# A helical minibinder against a Strongyloidea Rav1 domain protein

The starting design is a 76-residue minibinder that sets three helices against a helical surface of the RAVE complex protein Rav1 C-terminal domain-containing protein from Strongyloidea.

Target: MLYLLVKYLELERLMWNLSTLGGACSAMADYDMSFAKRAGDISEKQMRIAAELDDRTLLARCHLYIALSAAQQADFASAKRIVRIIYLWSRHTKNEFVQACCRGVRSKIKSIELFGTHALRSDVVT

Starting design: SRRDRRIMVDLIVLLLDAIENGGDPRLVLHVYSRFVRVVIEDENDDGDDDDDSRDFRAFRRTRFADGFKRLLRRAS

A model of the two together, with the target as the first chain:
């Protein structure tokens, strides 16, 4: 009993620390692609923790973090595939919160694909 | 601006590492709070206000809010 409670509390602490760093990196990835990879790596760790916590909504959000990271690195095929899978799941489970997340991320992916990010439109002069 | 945001993220990385070694979470909370405010202000200034764009901003801000749950607990 006490062992499992302590383990659960430590996993939540780690999850929220990763949300701080992952959120900051994901926002920066609009301007610097090196942050997109870092945000994706952090998001994969969050995904494994969300699965261990058995929090399906958080797990779905973590997949969407990974999709955004993929789009910020110009991997639009992976990003679109993830969003579609999570959206279908959210429709089946009637999870309106995740449905809204999917619509938001899909819109951001389309914007990146059509107009790029500052990171993808690099101003490096050579 | 972009350079300032990059500096703040680098500080967040260093400060999160320091917290794992007994550092003061209130400094991370301060830097993170400033970073989040800058991001929110930039997103509001973009002028794109359709429903899907608002859904994306809410999606990103929920991740920020999760980060605040940890930092506020440690700081209190």
């Amino acid at each position: 009993m006490l062992y499992l409670l302590v383990k659960y509390l430590e996993l939540e602490r780690l999850m929220w620390n990763l949300s701080t760093l992952g959120g900051a990196c994901s926002a920066m990835a609009d301007y610097d692609m090196s942050f997109a990879k870092r945000a994706g790596d952090i998001s994969e760790k969050q995904m494994r923790i969300a699965a261990e916590l058995d929090d399906r909504t958080l797990l779905a959000r973590c997949h969407l973090y990974i999709a955004l990271s993929a789009a910020q690195q110009a991997d639009f095929a992976s990003a679109k595939r993830i969003v579609r899978i999570i959206y279908l799941w959210s429709r089946h489970t009637k999870n309106e919160f995740v449905q809204a997340c999917c619509r938001g991320v899909r819109s951001k992916i389309k914007s990146i694909e059509l107009f790029g990010t500052h990171a993808l439109r690099s101003d490096v002069v050579t | 601006s972009r350079r300032d945001r990059r500096i703040m993220v680098d500080l967040i990385v260093l400060l999160l590492d320091a917290i794992e070694n007994g550092g003061d979470p209130r400094l991370v909370l301060h830097v993170y709070s400033r970073f989040v405010r800058v991001v929110i202000e930039d997103e509001n200034d973009d002028g794109d206000d359709d429903d899907d764009s608002r859904d994306f901003r809410a999606f990103r801000r929920t991740r920020f809010a999760d980060g605040f749950k940890r930092l506020l607990r440690r700081a209190s």

The binder's first two helices lie along the target's stretch from T20 to F35. Helix 3 presents F56, F59 and F64 to largely nonpolar surface, while its D55, R60 and D66 pair with target R103, D30 and R61. All structures here come from a model, and their effects on binding are calculated, with nothing measured.

## The middle of the interface

With R60M and R63Q, the binder is predicted to bind far less tightly. Methionine stays against target S26 and A27 but gives up R60's salt bridge to D30 and hydrogen bond to the S26 backbone. Glutamine keeps R63's bond to target Q46 and adds one to S19, but loses those to S43 and the G22 backbone. Either loss could be responsible.

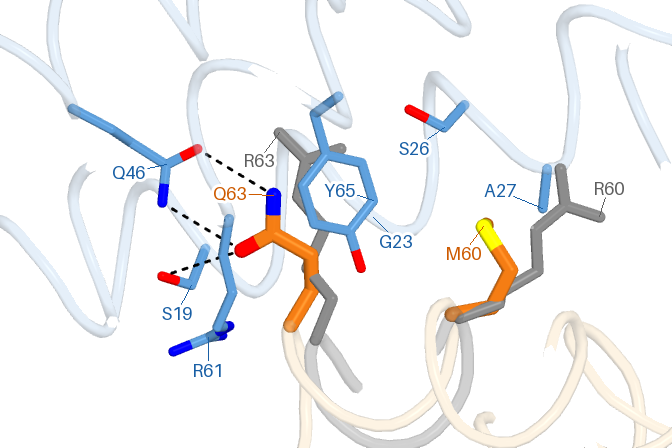
R60M and R63Q, with old side chains gray, new ones orange, and target residues including S26, A27 and Q46 blue. Each close-up shows one of several predicted models, with close polar atoms joined by dashes; the description keeps to bonds found in a majority of the models.

In the F59V variant, predicted recognition of the target is poorer. The phenylalanine spans target L64, Y65, C101 and V105, whereas valine holds only C101 and V105. It seems too short to fill this hydrophobic site.

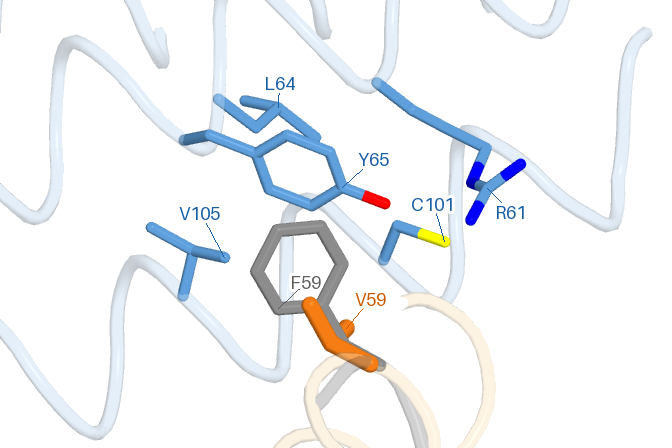
F59V with target L64, Y65, C101 and V105.

For F35A, binding probably deteriorates sharply. This ring on helix 2 covers target A24, A27 and M28, and alanine makes no lasting contact. Binder M8 now reaches M28, but apparently cannot replace the buried ring.

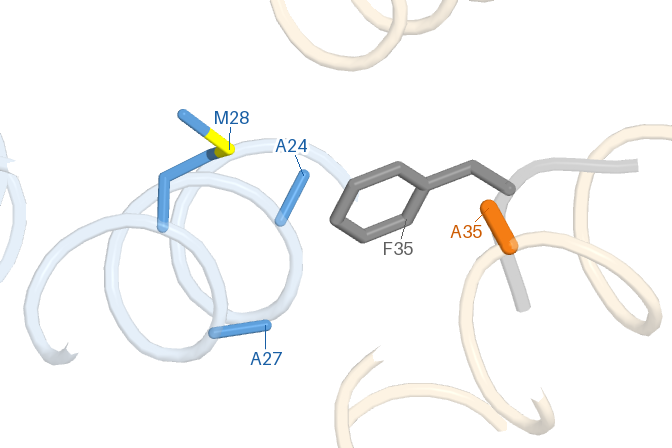
F35A with target A24, A27 and M28.

## Along the target helices

L16E with G67M leaves computed affinity far below that of the best design so far, still the starting one. Binder L16 rests against target T20 and L21, and G67 grazes W16, S19 and T20. The variant cannot be placed reliably, so a charge in a greasy spot and crowding at the glycine both remain possible causes.

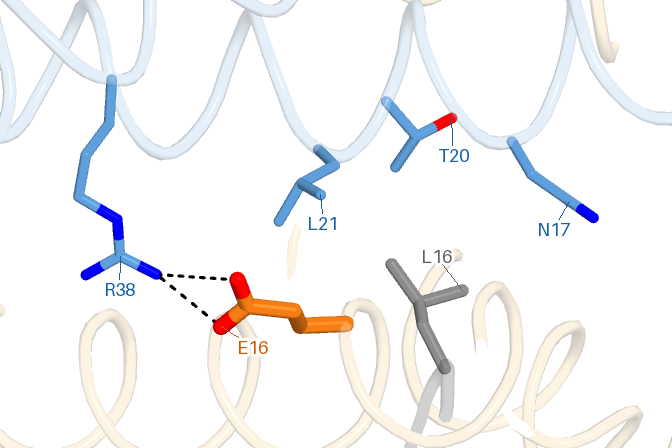
L16E with target N17, T20, L21 and R38.

With L16S and G67T, the modelled binder holds far less tightly, again without a dependable pose. Serine is uncharged, so charge cannot explain both results. Both pairs make position 16 polar and add bulk at 67, and the two effects cannot be separated.

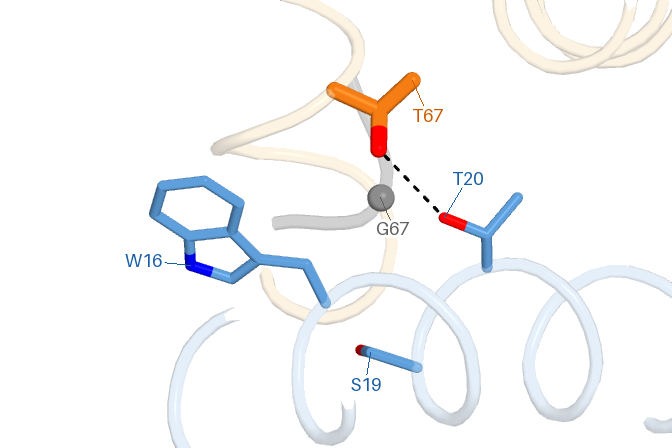
G67T with target W16, S19 and T20.

In the F56Y variant, recognition is predicted to be much poorer, and the docking becomes uncertain. F56 lies against target L68, G104 and K108. Only a hydroxyl is added, which suggests a snug site with little room or no partner for it.

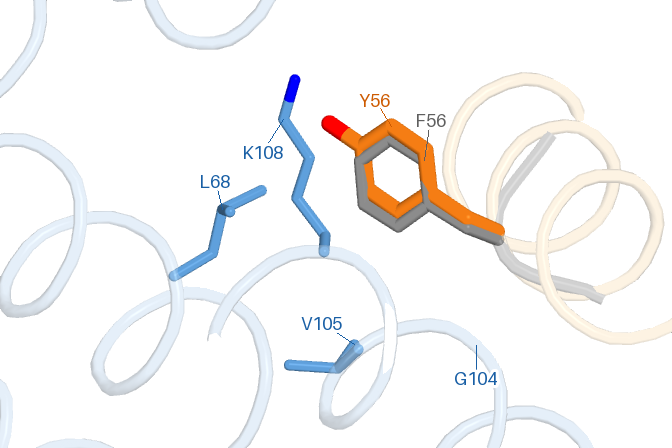
F56Y with target L68, G104, V105 and K108.

For R5V with D66N, binding probably falls steeply. Valine keeps R5's contact with target Y31 but not M28. Asparagine loses D66's salt bridge to target R61 and only brushes W16. The missing charge is a plausible cause, though the mutations are not separated.

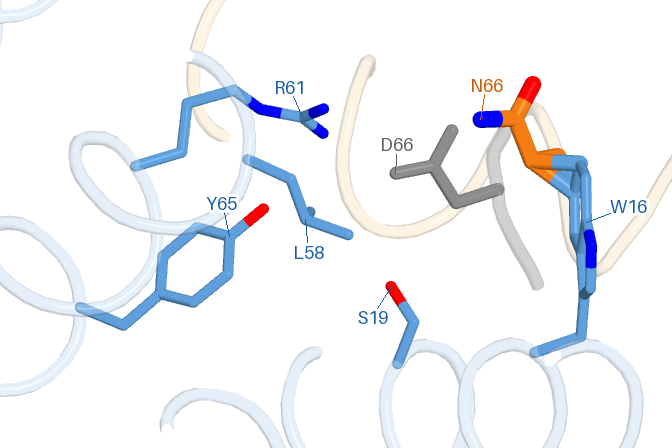
D66N with target W16, S19, L58, R61 and Y65.

D52N with D66T greatly diminishes predicted affinity and leaves no trustworthy pose. Binder D52 only skims target R103, G104 and S107, while D66 pairs with R61. Both mutations remove an acid near a target arginine, and threonine also suits a helix poorly.

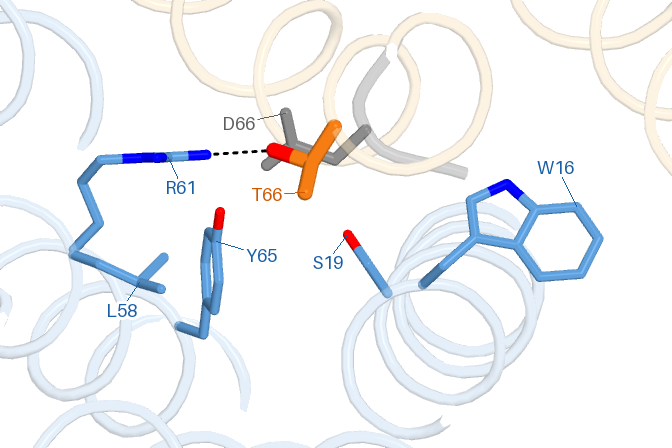
D66T with target W16, S19, L58, R61 and Y65.

With F35Y and L71H, the binder is expected to bind far less tightly. The pose shifts, and tyrosine keeps target M28 but loses A24 and A27. Histidine hydrogen-bonds to target N17, where L71 had just grazed T20. The hydroxyl may fit poorly among the alanines, but the histidine could also drive the shift.

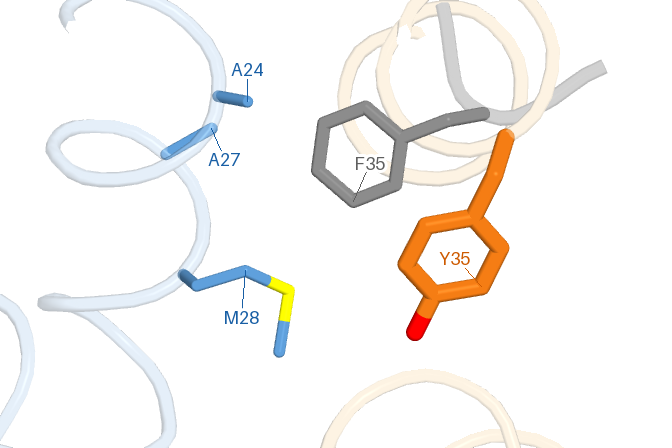
F35Y with target A24, A27 and M28.

In the F56V and R74E variant, computed recognition is much poorer, with no credible placement. Reversing the charge at 74 should relieve repulsion from target R13, but valine removes the ring lying against L68, G104 and K108. Given F56Y, I suspect position 56, though this pair cannot prove it.

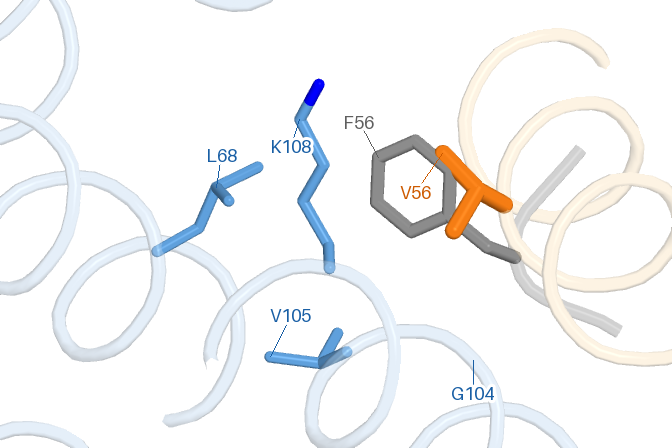
F56V with target L68, G104, V105 and K108.

For R60A with L71M, binding probably deteriorates badly, and the model finds no convincing pose. Alanine cannot make R60's bonds to target D30 and the S26 backbone, while position 71 had only a marginal contact with T20. This echoes the R60M variant, although R60 is never changed alone.

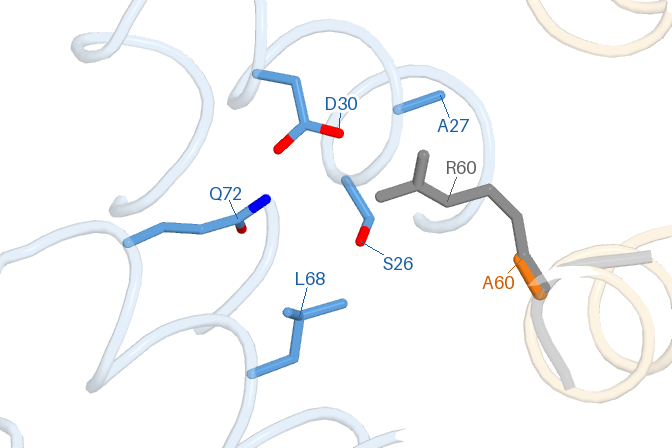
R60A with target S26, A27, D30, L68 and Q72.

## The polar rim

D42E raises predicted affinity substantially, and this variant becomes the best design so far. Both acids merely brush target Y31, so the local contacts do not explain the gain. Elsewhere, binder I12 meets target C25, K69 meets W16, and R74 moves away from R13, though R60 nears the like-charged K108. Glutamate favors helices more than aspartate does and may steady helix 2.

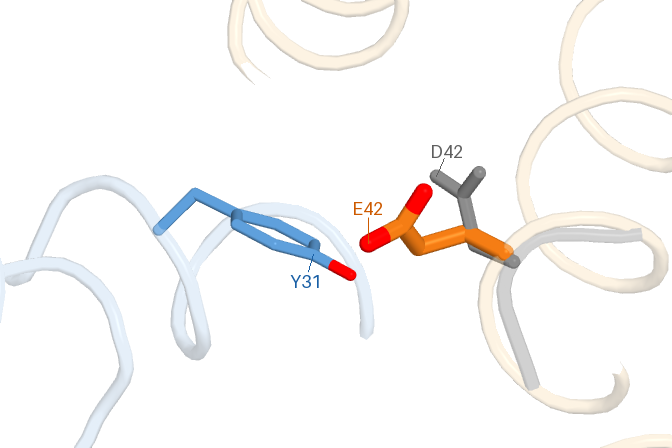
D42E with target Y31.

With Y32F and D55Q added to that design, the binder is predicted to bind far less tightly. Position 32 still touches target T20 and position 55 still touches A100, but the salt bridge to R103 is gone, as is the bond from binder G67's backbone to T20. The lost ion pair is the obvious suspect, without excluding the lost hydroxyl.

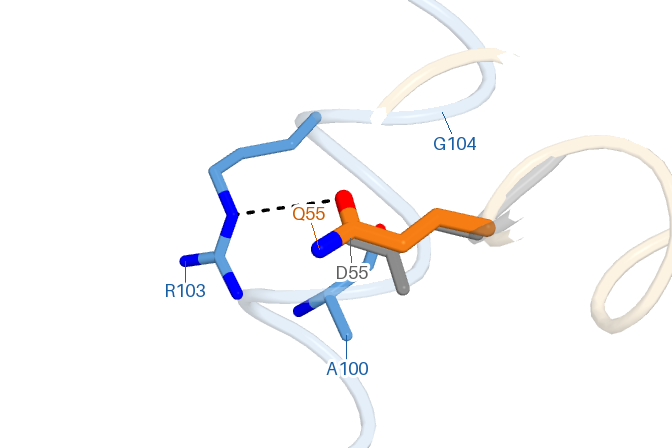
D55Q with target A100, R103 and G104.

In the D66E variant, modelled recognition is poorer. Glutamate keeps the salt bridge to target R61 and gains a hydrogen bond to S19, yet leaves W16, and binder R70 loses its packing against R13. Charge alone seems insufficient here, and aspartate's shorter reach may be what lets it meet both R61 and W16.

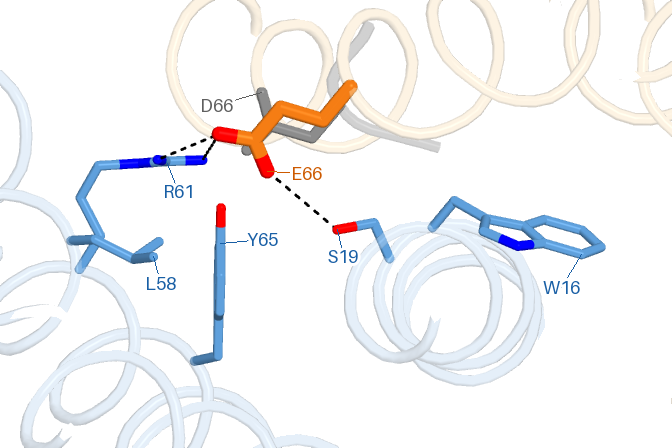
D66E with target W16, S19, L58, R61 and Y65.

## Around target R13 to A27

For R5Q with R70N, binding probably stays about the same, and neither mutation is kept. Glutamine preserves the contact with target Y31. Asparagine trades R70's position beside the like-charged target R13 for contact with W16 and a hydrogen bond to N17. That looks favorable, but binder I12 also loses target C25, and the effects may cancel.

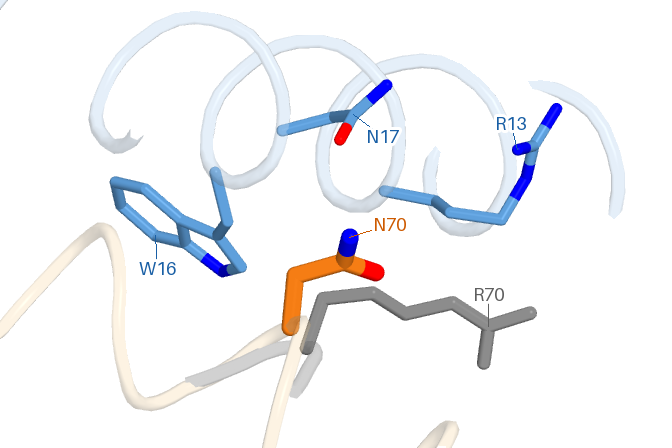
R70N with target R13, W16 and N17.

L16I with R70N improves computed affinity over the best design so far, and both are carried forward. Isoleucine keeps leucine's contact with target L21, and N70 again meets W16 and bonds to N17. Binder D52 picks up target S107, while R73 comes against R13 despite their shared charge. Because R70N has a different partner this time, neither mutation can take sole credit.

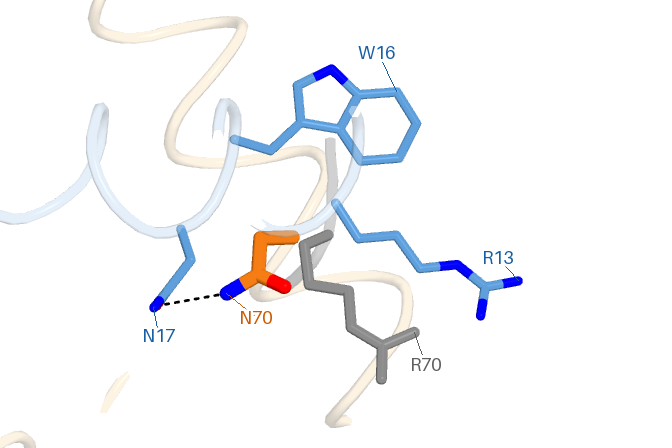
R70N beside target R13, W16 and N17.

With F64T and N70M, the binder is expected to bind far less tightly, and its position is unresolved. Threonine removes the ring covering target G23 and A27, and methionine removes the amide that bonds to N17. Either could matter.

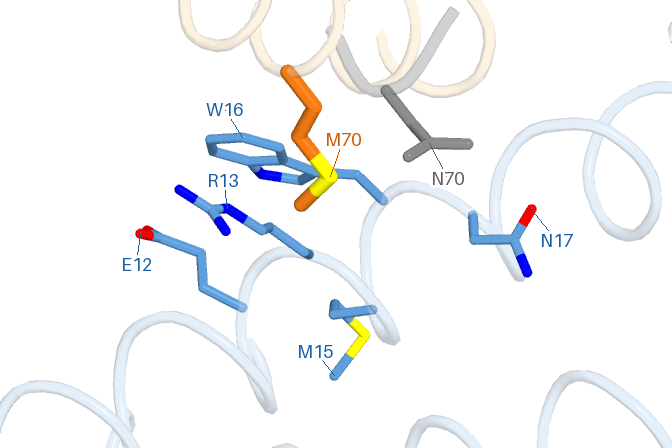
N70M, laid onto the earlier design's pose, with target R13, W16 and N17.

In the F64H variant, predicted recognition is again much poorer, with no reliable pose. This isolates position 64. Target G23 and A27 offer a flat, nonpolar patch, which presumably suits phenylalanine better than a smaller, polar ring.

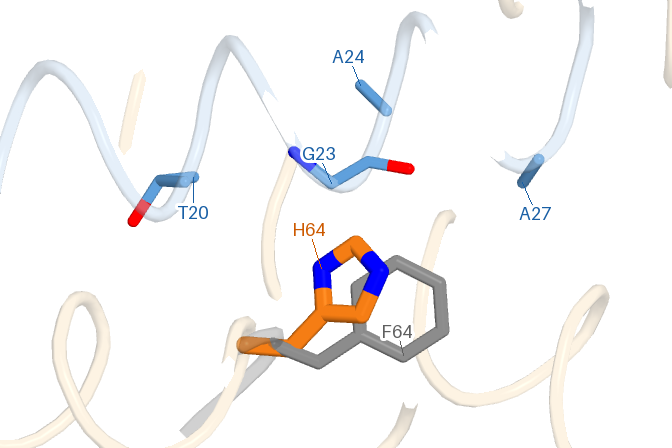
F64H with target T20, G23, A24 and A27.

For V9R with I19F, binding probably persists essentially unchanged, and the pair is not adopted. Arginine keeps valine's contact with target M28 and adds a salt bridge to D32. Phenylalanine settles against target N17, T20 and L21, where isoleucine only grazed the latter two. Binder D66 loses target W16, however, which may offset these additions.

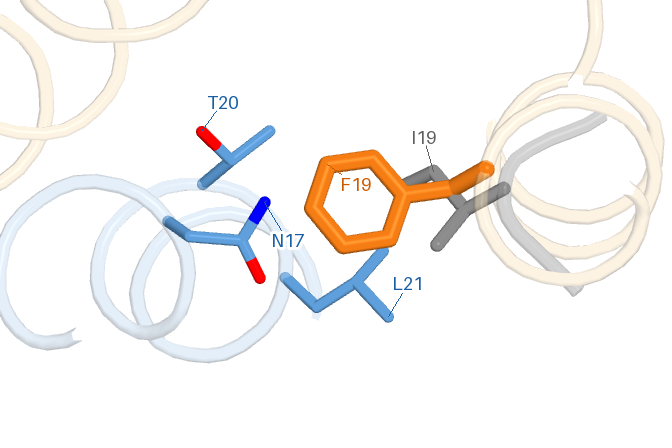
I19F with target N17, T20 and L21.

## What this target wants

The best design overall carries L16I, D42E and R70N, and is predicted to bind far better than the start, with a confidently modelled interface.

Final design: SRRDRRIMVDLIVLLIDAIENGGDPRLVLHVYSRFVRVVIEEENDDGDDDDDSRDFRAFRRTRFADGFKNLLRRAS

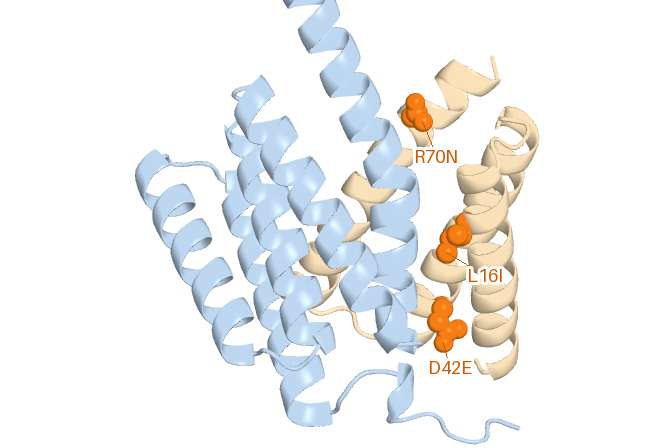
The final complex, with the target pale blue, the binder pale orange, and side chains that differ from the start as orange spheres.

The predictions favor phenylalanine at binder positions 35, 56, 59 and 64. F35 and F64 cover the small residues around target G23, A24 and A27, while F56 and F59 fill the surface running from target L64 and L68 to V105. Each is sensitive to a single mutation, so avoid shrinking these rings or making them more polar.

Around them, the predictions favor matched polar groups: R60 for target D30, R63 for S43, Q46 and the G22 backbone, D55 for R103, and D66 for R61. Most of that evidence comes from paired mutations, but at 66 even glutamate alone is less favorable. It also looks prudent to keep position 16 aliphatic and position 67 a glycine.

At the edge, the model prefers glutamate at 42 and, together with I16, asparagine at 70 facing target N17. Positions 5, 9 and 19 accept some substitutions, but an extra contact or salt bridge there does not by itself predict tighter binding.